# A nanobody against a DUF3081 domain-containing protein

The starting design was a 122-residue nanobody that sat against a DUF3081 domain-containing protein from Aeromonadales mainly through its CDR3 loop, with support from CDR2. The structures and binding outcomes described here all came from computation, and none was measured.

Target sequence: MQNELDNRIILEVFDKIRRFGEPYEDGHMLEGIVAKSDFDGYSVVLEGSGVTLQLNFHQSYHFEYATTGLKDQFMAKVEYIHRHFNES

Starting design: EVQLVESGGGLVQPGGSLRLSCAASGFTVSTYNMGWFRQAPGQEREFVALIRRDGGRTDYEDSAKGRFTISRDNAKNTVYLQMNSLKPEDTGVYFCAASDLNTPFEGLFKYWGQGTQVTVSS

Modelled complex:
């Protein structure tokens, strides 16, 4: 994991949760991570374990977490989804 | 096989107009969210315009608003980008793309054309 988030990876994980996850509230959930977007598709959000990662189309990401430990656990799950739900 | 083929690019003076076409095969354009992106030399590809499958609502990046119009002709299975009041900053390769998501994010578009060159210079 690089110190700065790779927007490509975030978008790929968002798409995998949507495709392989189950409907959950206003989005989808896979492996404890909820993926959702706004009505117009200009922002995407990944949430899990009290951690929120929001990617806005024209802005850098916004990352909220109470502790570095929670952030690390969240990112480990994001990486797991990225590596294990590969499809053409 | 899905294919998107752009055409209509060329050399035009500032203030001029061009109409780009994107002929689709292998799917029906009204069932996908269709977009135009452009890439200037040395730059990342950027969103230009989107026409959505649901209701045909359109979105534009800020510099295109009021100058560009994206449209769809379902009978010809073709998407258009009418570009008016062209500026040198509009120069680049213009790509047609399709997504099953309602999104302007380039990374969420699945199918891409080869691009057509637009050059705006005096």
């Amino acid at each position: 994991m690089q110190n700065e988030l790779d927007n490509r990876i975030i978008l790929e994980v968002f798409d995998k949760i949507r495709r392989f996850g189950e409907p959950y509230e206003d989005g989808h959930m896979l492996e404890g991570i909820v993926a959702k977007s706004d009505f117009d598709g200009y922002s995407v959000v990944l949430e899990g374990s009290g951690v929120t990662l929001q990617l806005n189309f024209h802005q850098s990401y916004h990352f909220e977490y109470a502790t570095t430990g929670l952030k690390d656990q969240f990112m480990a799950k994001v990486e797991y989804i990225h590596r294990h739900f590969n499809e053409s | 096989e899905v294919q998107l083929v752009e055409s209509g690019g060329g050399l035009v003076q500032p203030g001029g107009s061009l109409r780009l076409s994107c002929a689709a095969s292998g799917f029906t354009v009204s069932t996908y969210n269709m977009g135009w992106f452009r890439q200037a030399p040395g730059q990342e590809r950027e969103f230009v315009a989107l026409i959505r499958r649901d209701g045909g609502r359109t979105d534009y990046e800020d510099s295109a608003k009021g100058r560009f119009t994206i449209s769809r002709d379902n009978a010809k299975n073709t998407v258009y980008l009418q570009m008016n009041s062209l500026k040198p900053e509009d120069t680049g390769v213009y790509f047609c793309a399709a997504s099953d998501l309602n999104t302007p994010f380039e990374g969420l578009f699945k199918y891409w054309g080869q691009g057509t060159q637009v050059t705006v210079s005096s």

Residues are numbered sequentially along each chain, not by an antibody scheme. In CDR3, F105 lay among target L11, Y42, S43, V44, L55, N56 and F57, while its neighbour P104 rested on target G41, Y42 and F57. Binder L101 and L108 leaned on a target helix, where binder D100 formed a salt bridge with target R18.

The binder's polar side chains also lined a target loop. N102 and R52 hydrogen-bonded to the backbone of target F39 and D40 respectively, R57 paired with target D40, and D59 hydrogen-bonded to target Y42. Framework F47 touched target F57.

## 1. S99→A + P104→L

Following S99→A + P104→L, the target was predicted to be bound better than by the starting design. Binder position 99 had no lasting contact in either form. L104 kept proline's packing and added a backbone-to-backbone hydrogen bond with target G41, while binder L101 gained contact with target F14.

Leucine has the backbone NH that proline lacks, which may explain the gain, although the changes were not separated. The variant became the current lead.

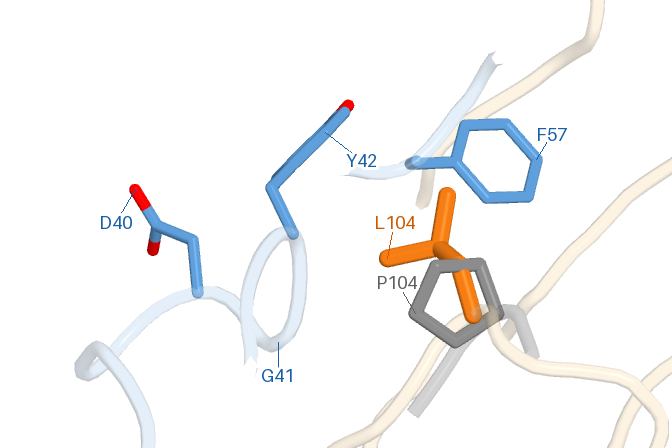
P104→L beside target D40, G41, Y42 and F57, with the old side chain gray, the new one orange and target residues blue. Only one of the repeated predictions is pictured each time, with dashes for its possible hydrogen bonds; a bond that most other predictions lack is treated as absent in the text.

## 2. R57→K + F105→R

This step modelled R57→K + F105→R, which appeared to impair binding severely. In the current lead, binder R57 paired with target D40 and F105 filled the largely nonpolar patch around target L11, V44 and L55. The variant could not be placed reliably. Burying a charge in that patch was a plausible cause, though the lysine may have contributed. Both changes were dropped.

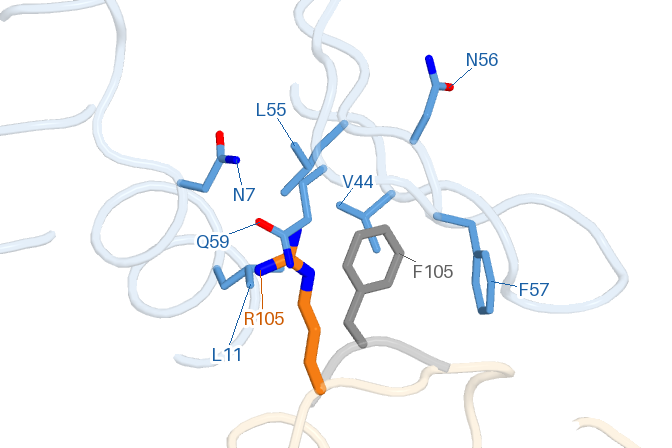
F105→R among target L11, V44, L55, N56 and F57.

## 3. D100→Y + L101→E

When D100→Y + L101→E went into CDR3, predicted affinity fell sharply. Y100 gave up the salt bridge to target R18 and found no stable partner. E101 formed its own bridge to that arginine but lacked leucine's contact with target F14. Moving the acid along the loop apparently did not repay what was lost, and the current lead stood.

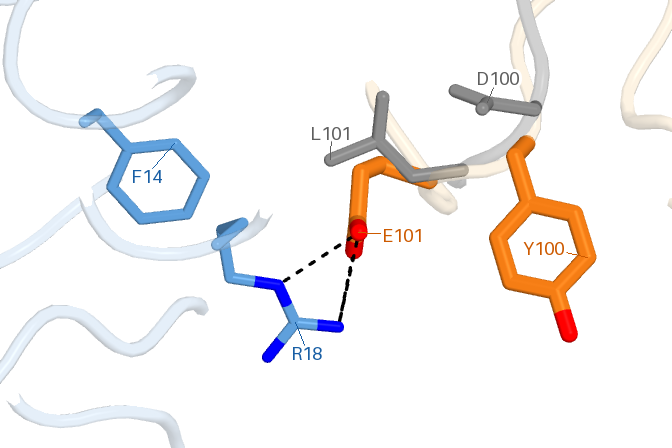
D100→Y + L101→E beside target F14 and R18.

## 4. T103→E

Were the binder to take on T103→E, the computation indicated, the result would be a large loss of binding. Threonine had only grazed target G41. Glutamate reached target F14, S37 and V44, with a hydrogen bond to S37 and a salt bridge to target R18.

However, binder D100 lost its own bridge to that arginine, and binder L101 and D59 lost their packing on target F14 and Y42 respectively. The new contacts seemed to displace more valuable ones, and threonine stayed.

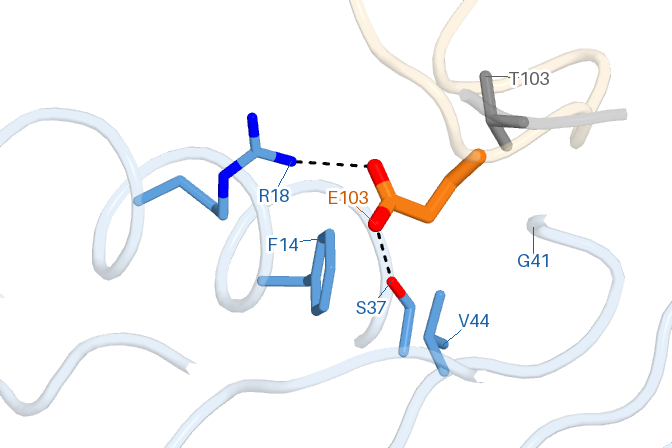
T103→E among target F14, R18, S37, G41 and V44.

## 5. G107→L

Following G107→L, the target was expected to be bound better than by the current lead. This CDR3 glycine had scarcely reached target L11, whereas leucine lay against target R8, L11 and E12. It probably helped by covering more of the helix, including the nonpolar stems of two charged side chains, without displacing other contacts. The change was carried forward.

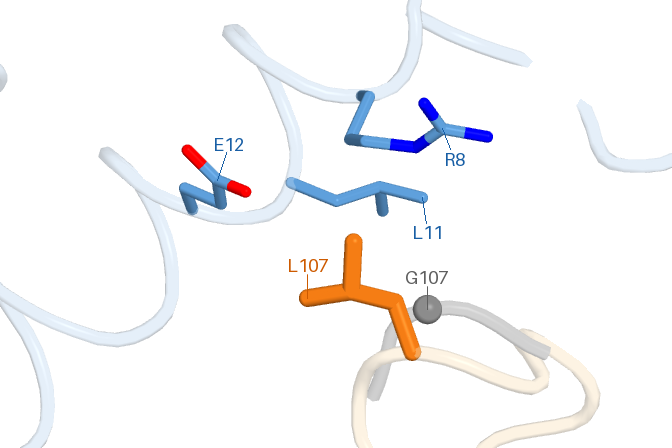
G107→L beside target R8, L11 and E12.

## 6. K110→Q

The change modelled here was K110→Q, and it appeared to leave binding about the same. The CDR3 lysine had been close to the like charge of target R19, and glutamine made no persistent contact. Any repulsion was presumably too weak to matter, and the current lead kept its lysine.

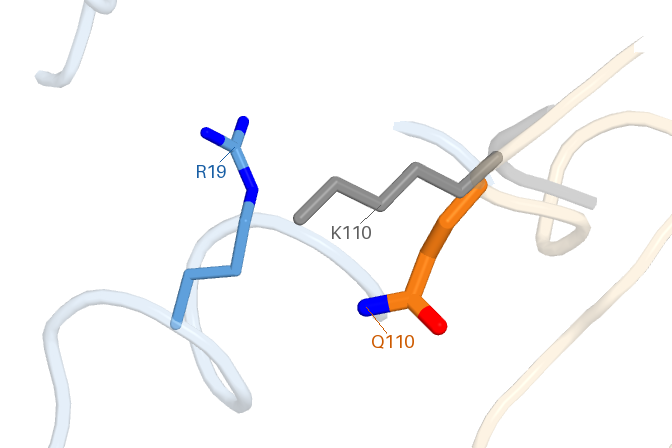
K110→Q near target R19.

## 7. L104→R

With L104→R in the binder, computed affinity fell. Arginine preserved the backbone bond to target G41 and the packing on target Y42 and F57. Nearby, binder D59 lost hold of target Y42, and binder R52 exchanged its hydrogen bond to the backbone of target D40 for a salt bridge. A charged side chain may have suited this aromatic surface less well than leucine, which was retained.

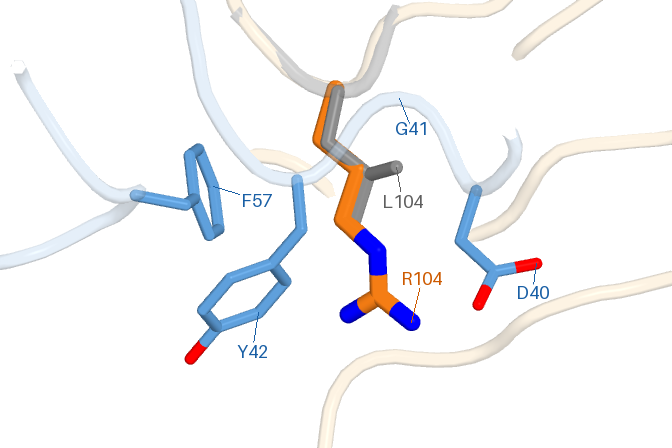
L104→R beside target D40, G41, Y42 and F57.

## 8. F105→W

Had the current lead taken on F105→W, the predicted result would have been little change in binding. Tryptophan still met target L11, L55, N56 and F57. It gave up packing on target Y42, S43 and V44 but hydrogen-bonded to the Y42 backbone. The patch seemed to accept either aromatic ring on roughly equal terms, and phenylalanine remained.

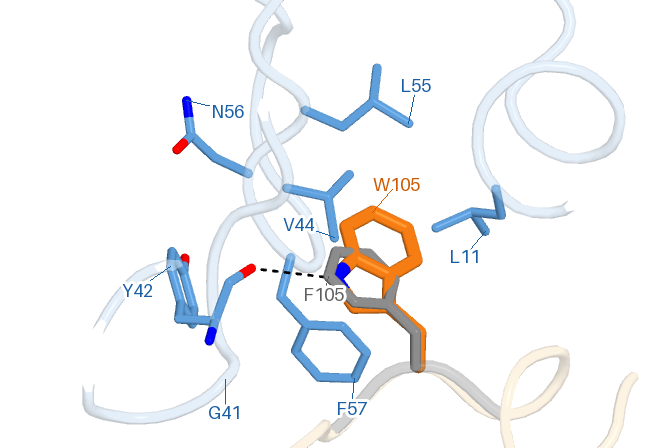
F105→W among target L11, Y42, V44, L55, N56 and F57.

## 9. N102→V + K110→D

After N102→V + K110→D, the target was predicted to be bound about as well as before. Valine lost asparagine's hydrogen bond to the backbone of target F39, while D110 gained a salt bridge with target R19. Binder R52 and D59 shifted as in step 7, including the loss of contact with target Y42. Gains and losses may have cancelled, and neither change was kept.

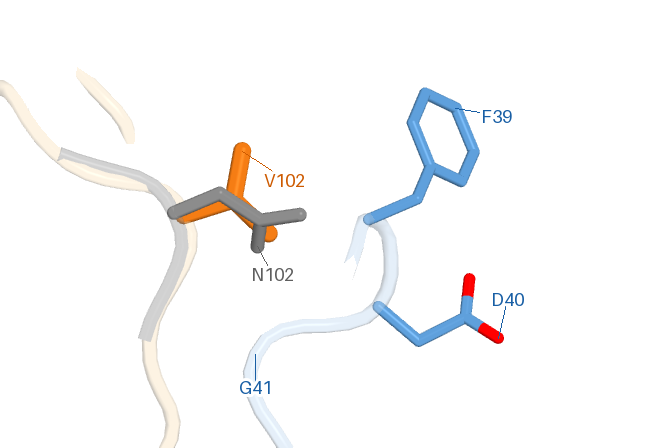
N102→V beside target F39, D40 and G41.

## 10. R57→W + T103→Y

Modelled together, R57→W + T103→Y appeared to weaken binding greatly. Binder R57 had lain on target F39 and paired with target D40, while T103 just brushed target G41. No dependable arrangement emerged for the variant. Losing the charge pair or crowding the loop with a large ring could each have been responsible. The current lead was unchanged.

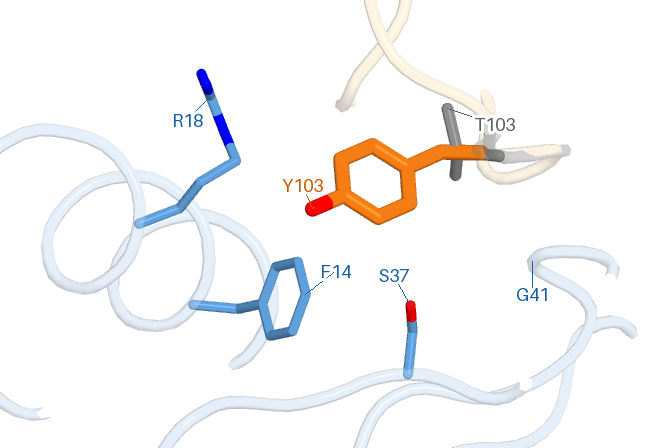
T103→Y near target F14, R18, S37 and G41.

## 11. T31→D + L104→R

When T31→D + L104→R was introduced, predicted affinity dropped. Position 31, in CDR1, had no settled contact before or after. R104 stayed on target Y42 and F57 and hydrogen-bonded to the tyrosine, but the backbone bond to target G41 disappeared, and binder D59 again parted from target Y42. The resemblance to step 7 pointed to arginine as the likelier cause. The pair was discarded.

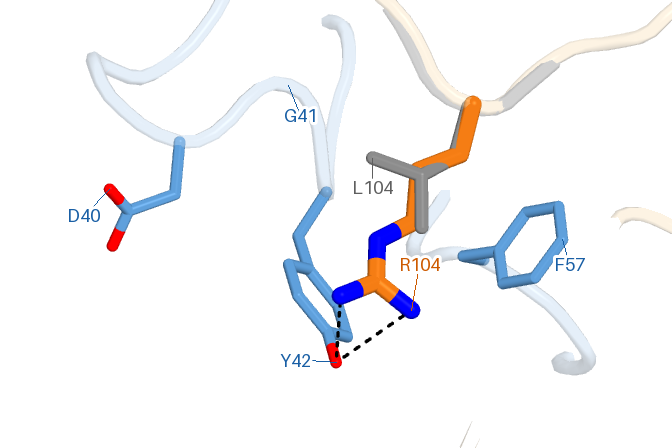
L104→R with target D40, G41, Y42 and F57.

## 12. D59→A + T103→N

Were the binder to carry D59→A + T103→N, the computed result would be a heavy loss of binding. Alanine removed the carboxylate that had hydrogen-bonded to target Y42, and asparagine replaced the threonine next to target G41. The variant's position on the target was too uncertain for contacts to show which mattered more, and neither change went forward.

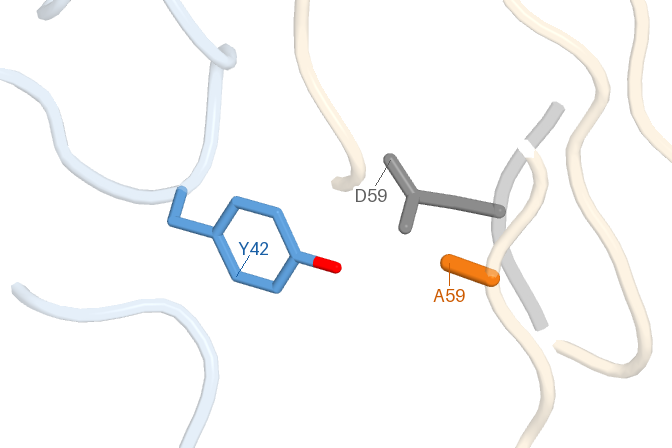
D59→A beside target Y42.

## 13. R53→K + L104→M

Following R53→K + L104→M, the target was predicted to be bound more tightly than by the current lead. Position 53, in CDR2, had no regular partner in either form. M104 kept the backbone bond to target G41 and the packing on target Y42 and F57. Binder R52 gained packing on target D40 and a hydrogen bond to target Y42.

Flexible, nonpolar methionine may have let its neighbours settle more closely, but an indirect effect of the lysine could not be excluded. Both changes entered the current lead.

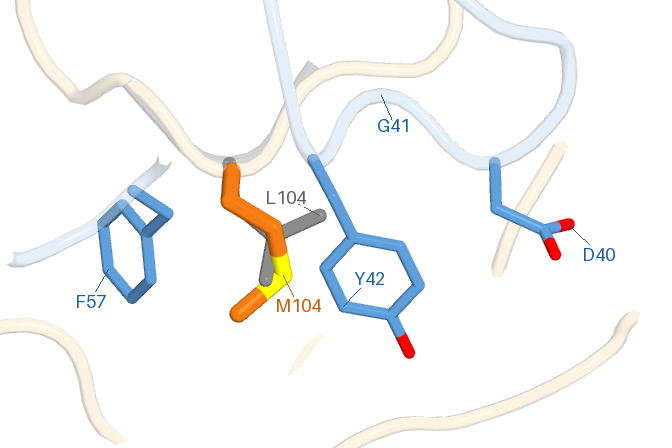
L104→M beside target D40, G41, Y42 and F57.

## 14. N102→E

In this case the model was given N102→E, which appeared to impair binding badly. By now binder N102 only skimmed target F39, D40 and G41, and glutamate did likewise, while binder R52 lost its hydrogen bond to target Y42. These contacts hardly explained so large an effect, though repulsion from target D40 was a possibility. Asparagine was kept.

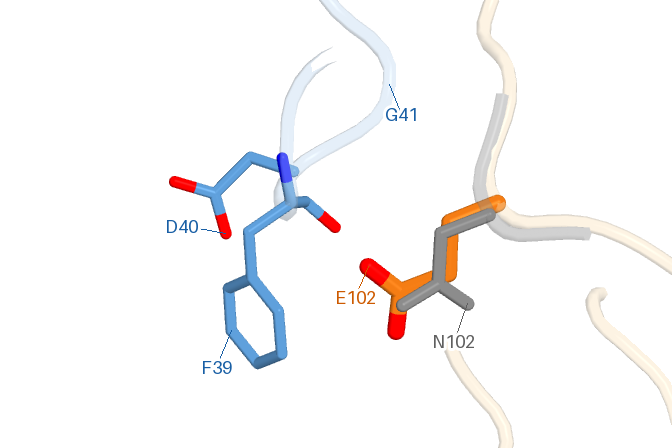
N102→E beside target F39, D40 and G41.

## 15. N102→S + L108→F

Once N102→S + L108→F was put into CDR3, expected affinity fell steeply. Binder L108 had rested on target F14 and D15, and N102 had lain at the edge of the target loop. With no trustworthy structure for the variant, crowding of the helix by phenylalanine was only a conjecture, and serine may have shared the blame. The current lead stood.

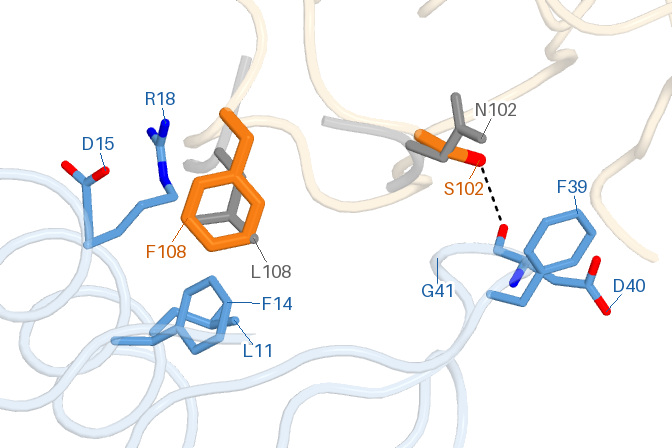
N102→S + L108→F with target L11, F14, D15, R18, F39, D40 and G41.

## 16. R52→K + L108→V

Had the binder taken on R52→K + L108→V, the modelled result would have been much weaker binding. Binder R52 had engaged the backbone and charge of target D40 as well as target Y42, a network that lysine's single amino group would struggle to reproduce. Valine, being shorter than leucine, might have fallen short of target F14 and D15. The variant had no convincing placement to test either idea, and it was set aside.

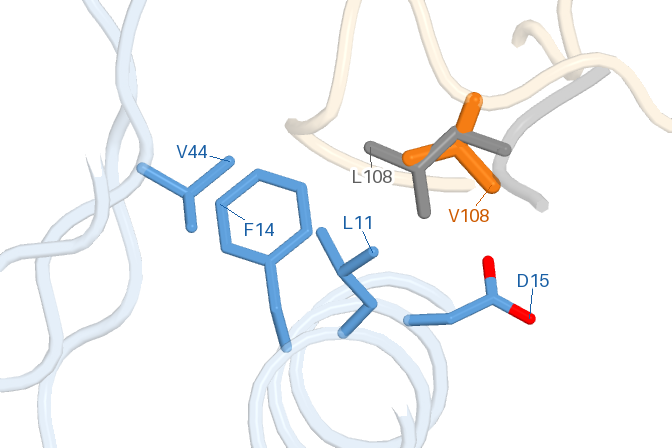
L108→V, laid onto the earlier design's pose, near target L11, F14, D15 and V44.

## 17. E106→A

Following E106→A, the target was predicted to be bound less well than by the current lead. Neither side chain made a sustained target contact, yet binder R52 lost its packing on target D40 and its hydrogen bond to target Y42. The glutamate may have helped position R52 or CDR3 from within the binder, and it was retained.

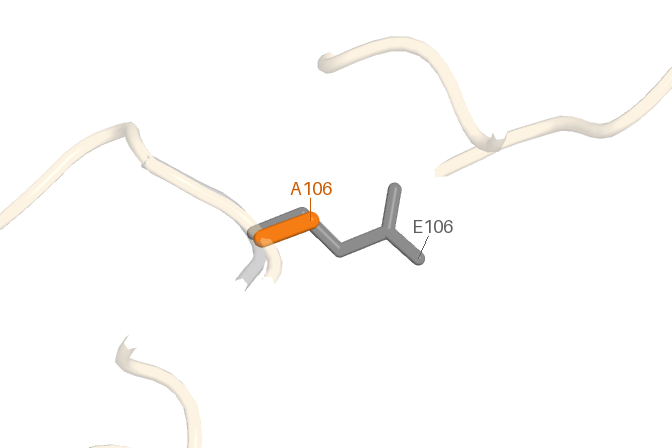
E106→A in close-up, with no target residue near enough to be drawn.

## The final design and what the target favors

The best design was the one from step 13, carrying R53→K + S99→A + P104→M + G107→L relative to the start. It was predicted to bind far better than the starting design, and its interface was modelled with confidence.

Final sequence: EVQLVESGGGLVQPGGSLRLSCAASGFTVSTYNMGWFRQAPGQEREFVALIRKDGGRTDYEDSAKGRFTISRDNAKNTVYLQMNSLKPEDTGVYFCAAADLNTMFELLFKYWGQGTQVTVSS

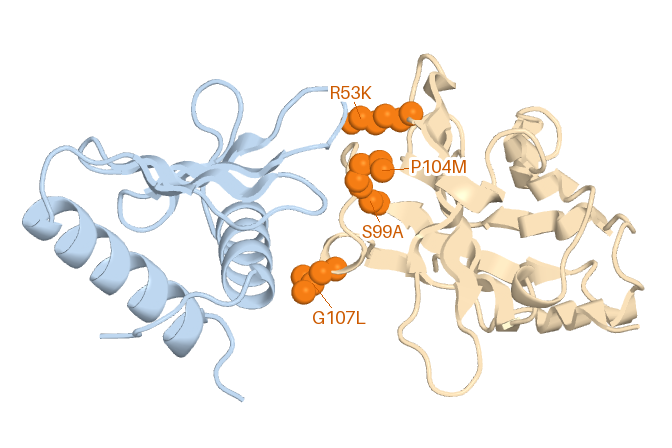
The whole final complex, with the target pale blue, the binder pale orange and the side chains that differ from the start as orange spheres.

The predictions favored a nonpolar CDR3 face. At its centre was an aromatic residue at binder 105, phenylalanine or tryptophan, against target L11, L55 and F57. Beside it, the better designs had leucine or methionine at 104, covering target Y42 and F57 with a backbone bond to target G41. Leucines at binder 101, 107 and 108 covered the helix, and 107 supplied the only gain traced to a single change.

Around that face, the predictions favored keeping binder R52 and R57 at target D40, binder D59 at target Y42 and binder D100 at target R18, with binder E106 in apparent support. Charge at binder 110 seemed to matter little. They disfavored glutamate at 102 or 103 and arginine at 104. Arginine at 105 and replacements at 52, 57, 59, 100, 101 or 108 also fared poorly, though only as parts of pairs. On this target, added contact tended to improve predicted binding when it left the established partnerships in place.